The target is a ketosteroid isomerase homolog from Bacteroidota, possibly a single domain of the full protein. Its site spans a helix, the neighboring strands and a largely hydrophobic N-terminal segment.

Target sequence: MKIQRFKSIALILLISGFYFNTMAQTKEEQTIRKLEGLESQAVLKGDIAALLNTYWSPELVVNNPANIVVTRPQIVELIKSGKIAYTIFEKFIEKISIIGNTAIVMGREEVKPEKATDHAGKTVIRRYTNIWMKLDDKWELVGRQATISSVQ

Starting design, a 91-residue minibinder with three helices: GEEEMYDEIDKLRKKMRKILRKIRKVKDDDSDDKEFLKLAKELSKLIKELEKKLEELKSSGDNSPEMEAVANDALELRTKLNIVAEEFAKQ

The site's helix includes target R33, K34, G37, L38 and Q41, and its strands include target E90 through I96. All structures and binding effects described here were computed rather than measured, and would need checking by experiment. Each round made replacements in the best binder so far, called the reference. Residues belong to the binder unless labelled as the target's.

## Round 1: I83K

I83K, in helix 3, was predicted to be severely deleterious. Isoleucine had rested against target K34, G37 and L38, whereas the variant could not be placed reliably. Lysine probably suited this spot poorly because it brought a positive charge into nonpolar packing beside target K34. The starting design remained the reference.

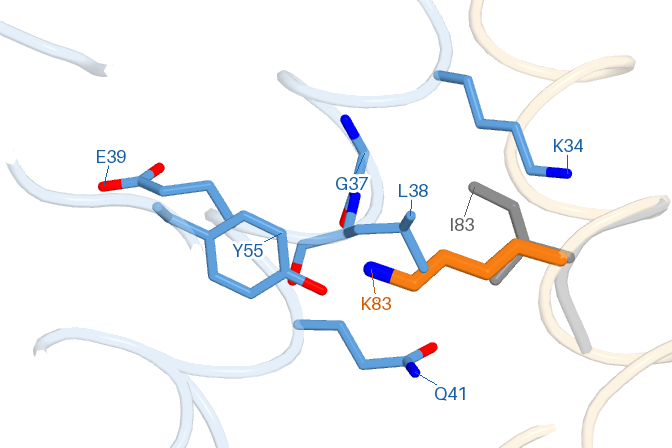
I83K overlaid on the earlier pose near target K34, G37 and L38, with the old side chain gray, the new one orange and target residues blue. The close-ups each come from a single predicted structure, whose polar contacts are dashed; some don't hold up in repeat predictions, and the text doesn't count them.

## Round 2: F88M

F88M, near the end of helix 3, was predicted to be neutral and was not kept. Phenylalanine had touched target S8, and methionine reached both target K7 and S8. The pose shifted, adding hydrogen bonds from the K27 backbone to target K7 and from D28 to target Q4. An aromatic ring seemed dispensable here.

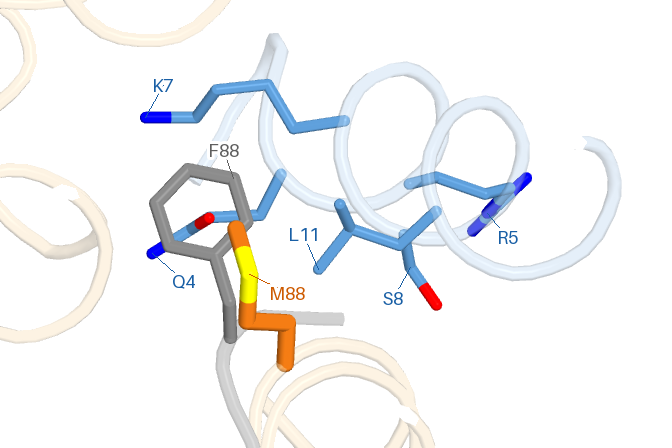
F88M beside target K7 and S8.

## Round 3: R78T and L81Q

Predicted affinity decreased with the helix 3 replacements R78T and L81Q, so both were dropped. R78 had hydrogen-bonded to the backbone of target I15 while L81 packed against that residue. The variant had no dependable pose. Threonine's shorter reach or glutamine's polarity could have been responsible, but their effects were not separated.

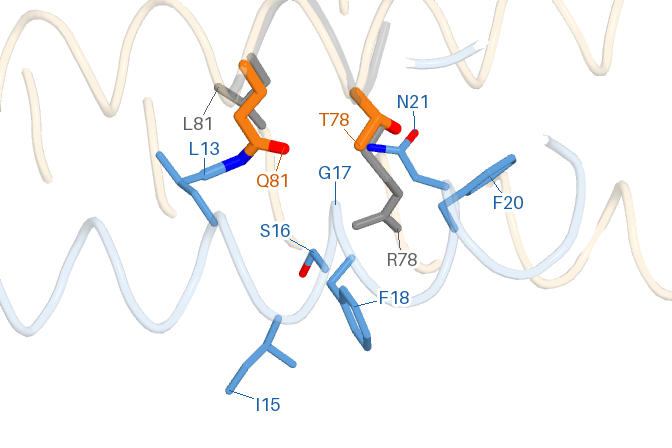
R78T and L81Q around target I15, S16 and F18.

## Round 4: K80Y

K80Y, in helix 3, was predicted to be beneficial and became part of the reference. Lysine had only grazed target G37 and K91, while tyrosine settled onto target G37. Glycine leaves a helix surface open, and a flat ring plausibly covered it better. In the shifted pose, E76 gained a salt bridge to target R33, and F88 and A89 met target K7.

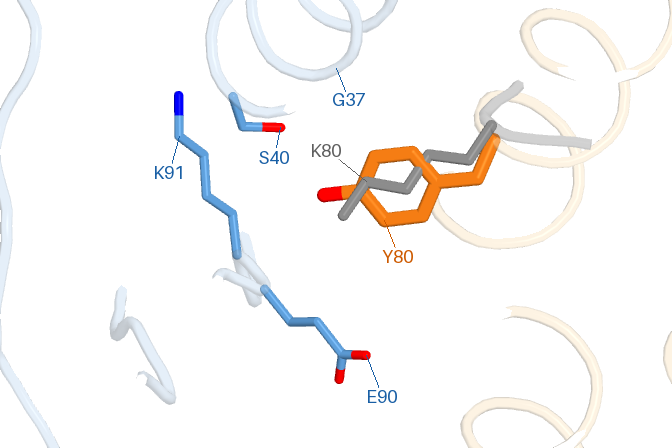
K80Y with target G37, S40, E90 and K91.

## Round 5: A89G

With A89G at the end of helix 3, the modelled interface deteriorated sharply, and alanine stayed. Its methyl group had lain against target K7 and S8, and no reliable arrangement emerged without it. Glycine removes side-chain packing and tends to loosen helices, either of which may have mattered in this particular sequence.

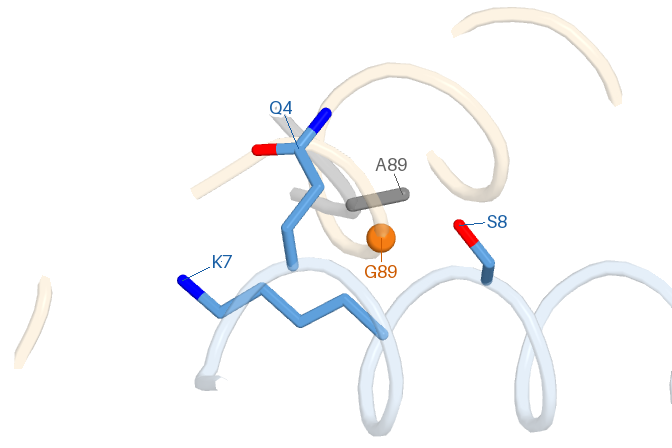
A89G superimposed on the earlier pose, near target Q4, K7 and S8.

## Round 6: R21H, D28Y and E87Q

R21H in helix 1, D28Y in the following loop and E87Q in helix 3 were together predicted to be tolerated, leaving the reference unchanged. Histidine kept arginine's contact with target I88 but lost its salt bridges to target E90 and E110. Position 28 stayed peripheral, and Q87 preserved the hydrogen bond to target Q41, suggesting that this bond needed no charge.

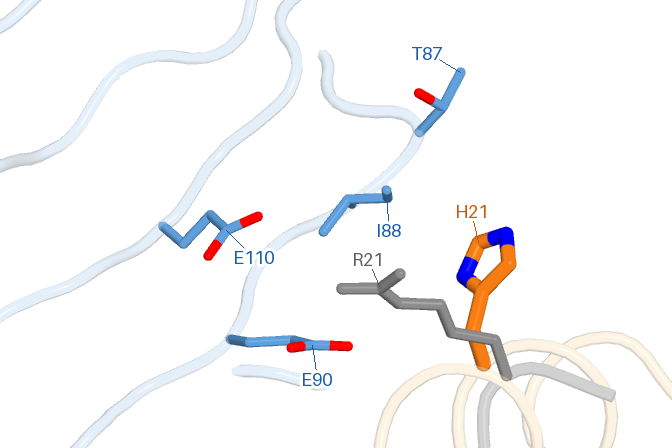
R21H beside target I88, E90 and E110.

## Round 7: E68D

E68D, in helix 3, was expected to reduce affinity greatly and was discarded. Glutamate had no persistent target contact in the reference, yet shortening it left the binder without a trustworthy pose. The contacts did not explain this, although aspartate's lower helix propensity may have contributed.

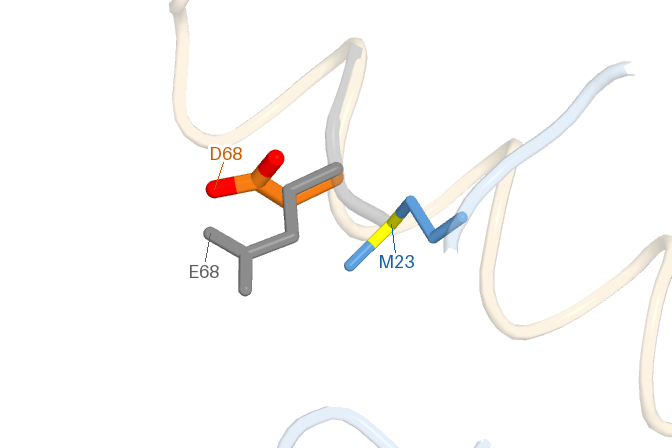
E68D laid onto the earlier pose, with target M23.

## Round 8: E68Q and L75Q

The helix 3 pair E68Q and L75Q was predicted to be highly damaging, and neither was retained. E68 had lacked a steady partner, while L75 had nestled against target Q25 and R33. The variant's placement was uncertain. Losing leucine's nonpolar packing was a plausible cause, though E68Q could not be excluded.

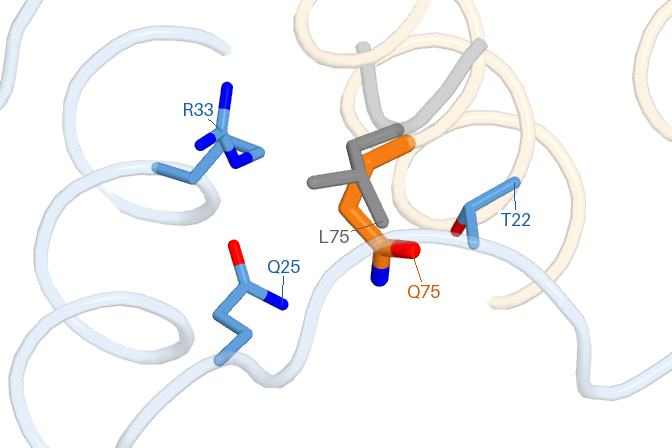
L75Q overlaid on the earlier pose, among target T22, Q25 and R33.

## Round 9: D28I and A89G

Combining the loop replacement D28I with A89G left predicted affinity about the same, and the reference stood. I28 only brushed the target, as aspartate had, and G89 gave up alanine's packing on target K7 and S8. However, the shifted pose added a salt bridge from D33 to target R5, and brought L37 onto target S8 and R78 onto target F20. These gains may have offset the penalty seen with A89G alone.

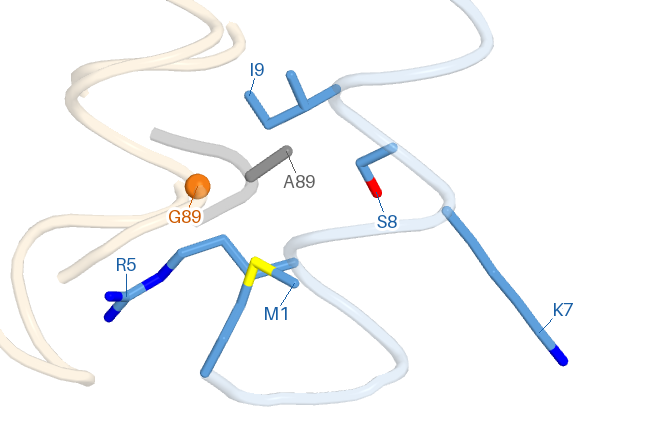
A89G with target M1, R5, K7, S8 and I9.

## Round 10: E68D and E86T

E68D with E86T, both in helix 3, was predicted to be deleterious and was set aside. The binder adopted a different pose, in which neither new residue held a lasting contact. E86's salt bridge to target K34 was gone, but its importance was unclear because E68D alone had already carried a large predicted cost.

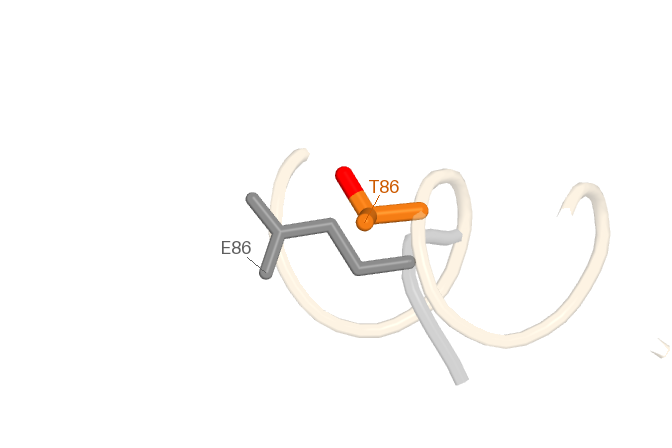
E86T with the old binder laid onto the new pose and no target residue near enough to draw.

## Round 11: D33L and K48W

Predicted affinity decreased steeply when D33L and K48W were introduced into helix 2, so the reference was kept. D33 had skimmed target K7, and K48 target G17. The binder now sat differently, with neither hydrophobic side chain finding a stable partner. Such faint original contacts did little to explain the size of the loss.

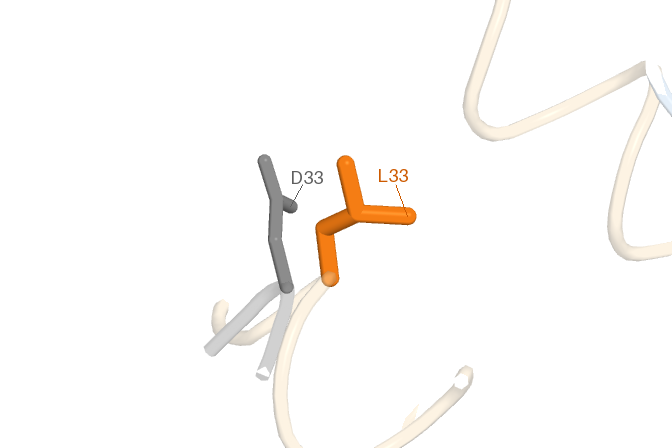
D33L with the old binder superimposed on the new pose and no target residue within drawing range.

## Round 12: E86M

E86M, in helix 3, was predicted to be strongly deleterious and was rejected. Glutamate had formed a salt bridge with target K34, and the variant yielded no convincing pose. Methionine has similar reach but no charge, so this single replacement suggested that the charge pairing mattered, consistent with round 10.

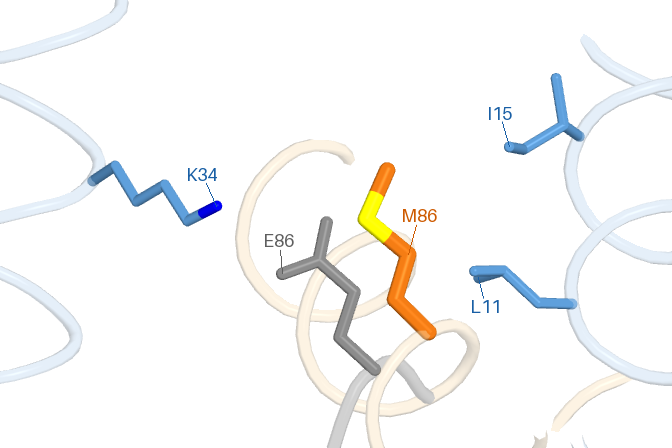
E86M placed on the earlier pose, near target L11, I15 and K34.

## Round 13: E76D and A89L

The modelled interface improved greatly with E76D and A89L in helix 3, and both were carried forward. Aspartate kept glutamate's salt bridge to target R33 and contact with target I93, while adding a hydrogen bond to the latter's backbone. Leucine exchanged alanine's packing for glancing contacts with target I3 and I12.

As the pose shifted, R21 packed against target E90, N72 against target E94, and E87 paired with target K45, although D73 left target F92. The shorter acid may have seated the helix better along the strand, but neither replacement was tested alone.

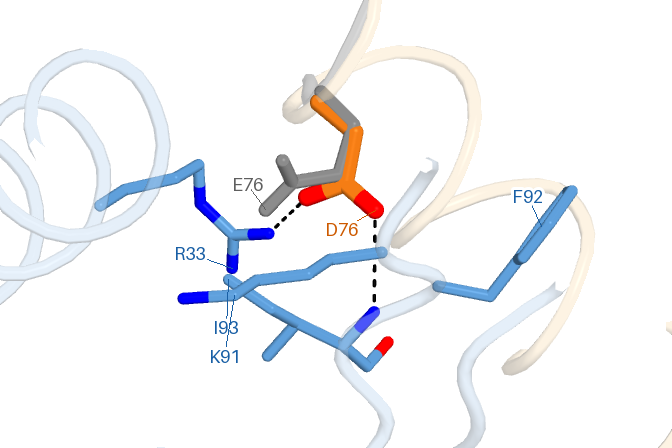
E76D beside target R33, F92 and I93.

## Round 14: D33N

D33N, in helix 2, was expected to have little effect on affinity and was not adopted. Aspartate had just reached target K2, whereas asparagine leaned on target K7. A neutral polar residue of similar size apparently served as well as the acid.

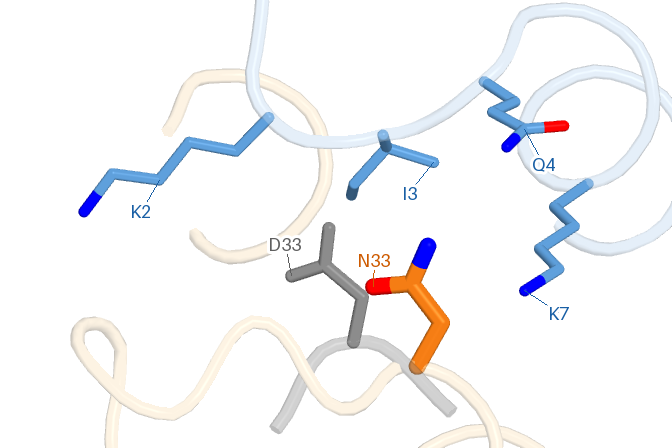
D33N near target K2, Q4 and K7.

## Round 15: R21N, D33Y and K48L

R21N in helix 1, with D33Y and K48L in helix 2, was predicted to be very damaging, and all were dropped. Asparagine lost arginine's packing on target I88 and E90 and its salt bridges to target E90 and E110. Y33 made only faint N-terminal contacts, and position 48 still had no steady partner. R17 and Y80 also lost hydrogen bonds to the target K91 backbone, suggesting a loosened hold on the strand that could not be assigned to one replacement.

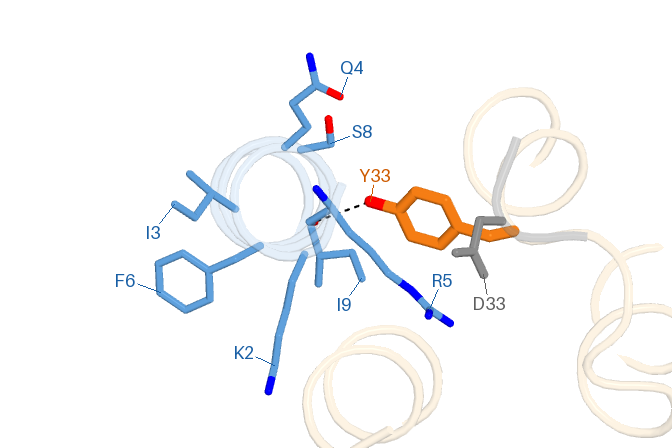
D33Y alongside target K2, Q4, F6 and S8.

## Round 16: R21H and D33I

Pairing R21H in helix 1 with D33I in helix 2 was expected to reduce affinity sharply, so the reference stayed. Histidine offered a hydrogen bond to target E90 in place of arginine's salt bridges and packing, while isoleucine met target I3. The bonds to the target K91 backbone vanished again. Since R21H had appeared tolerated in round 6, either its cost depended on context or the hydrophobic residue at 33 was at fault.

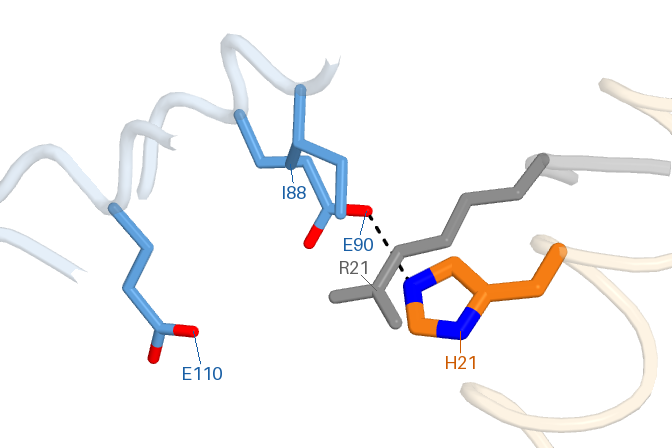
R21H with target I88, E90 and E110.

## Round 17: R24E and L75N

With R24E in helix 1 and L75N in helix 3, the modelled interface deteriorated severely, and neither was kept. E24 hydrogen-bonded to target Q41, whereas arginine had made only marginal contacts. N75 still touched target Q25 and R33, but the pose shifted, and packing was lost between N72 and target E94 and between Y80 and target G37. A polar residue at 75 or an acid near target E90 might have unsettled the fit.

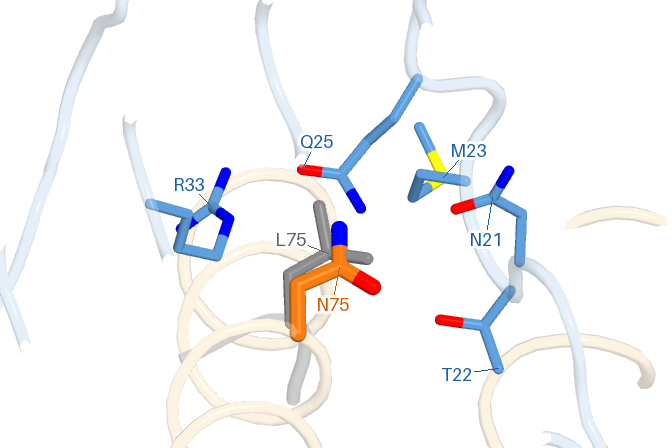
L75N among target M23, Q25 and R33.

## Round 18: E51Q, D76T and A85V

E51Q in helix 2, together with D76T and A85V in helix 3, was predicted to be advantageous and gave a new reference. Positions 51 and 85 had lacked steady contacts; now Q51 grazed target Y19 and V85 made hydrophobic contact with target I9. Threonine traded aspartate's salt bridge and contacts with target I93 for hydrogen bonding and packing against target R33. Elsewhere, E68 gained a salt bridge to target K95, while E87 lost its own to target K45. No single replacement could be credited.

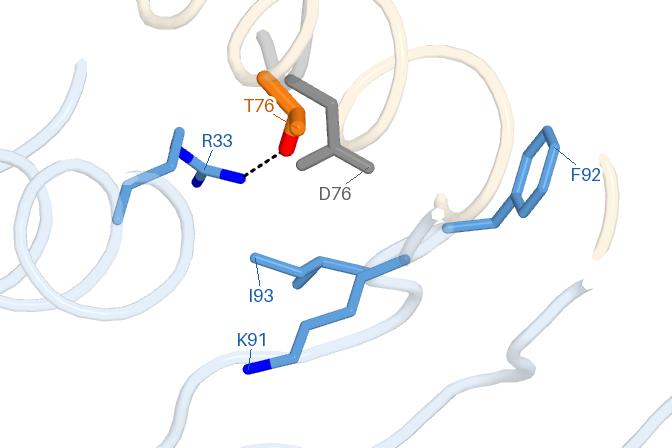
D76T beside target R33, F92 and I93.

## The resulting design and the target's preferences

The round 18 design was the best overall, with predicted affinity far above that of the start. Its net replacements were E51Q, E76T, K80Y, A85V and A89L.

Final sequence: GEEEMYDEIDKLRKKMRKILRKIRKVKDDDSDDKEFLKLAKELSKLIKELQKKLEELKSSGDNSPEMEAVANDALTLRTYLNIVVEEFLKQ

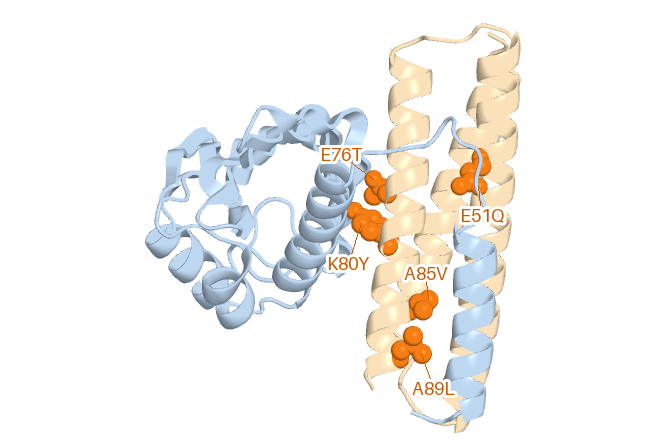
The whole final complex, with the target pale blue, the binder pale orange and side chains that differ from the start as orange spheres.

The predictions favored an interface centered on helix 3. They preferred nonpolar packing from L75 beside target R33 and from I83 against target K34, G37 and L38, with an aromatic ring at 80 over target G37 and an acid at 86 facing target K34. The better designs had a short hydrogen-bonding residue at 76, joining N72 at target R33, and the best placed hydrophobic V85, F88 and L89 around target I9. From helix 1, R17 and R21 engaged the strands, with R21 pairing with target E90 and E110.

The predictions argued against lysine at 83, removing the charge at 86 and shortening E68, while glycine at 89 was risky depending on context. With less certainty, because these replacements came in combinations, they also disfavored polar residues at 75 and 81, shortening R78, and large hydrophobic residues at 33.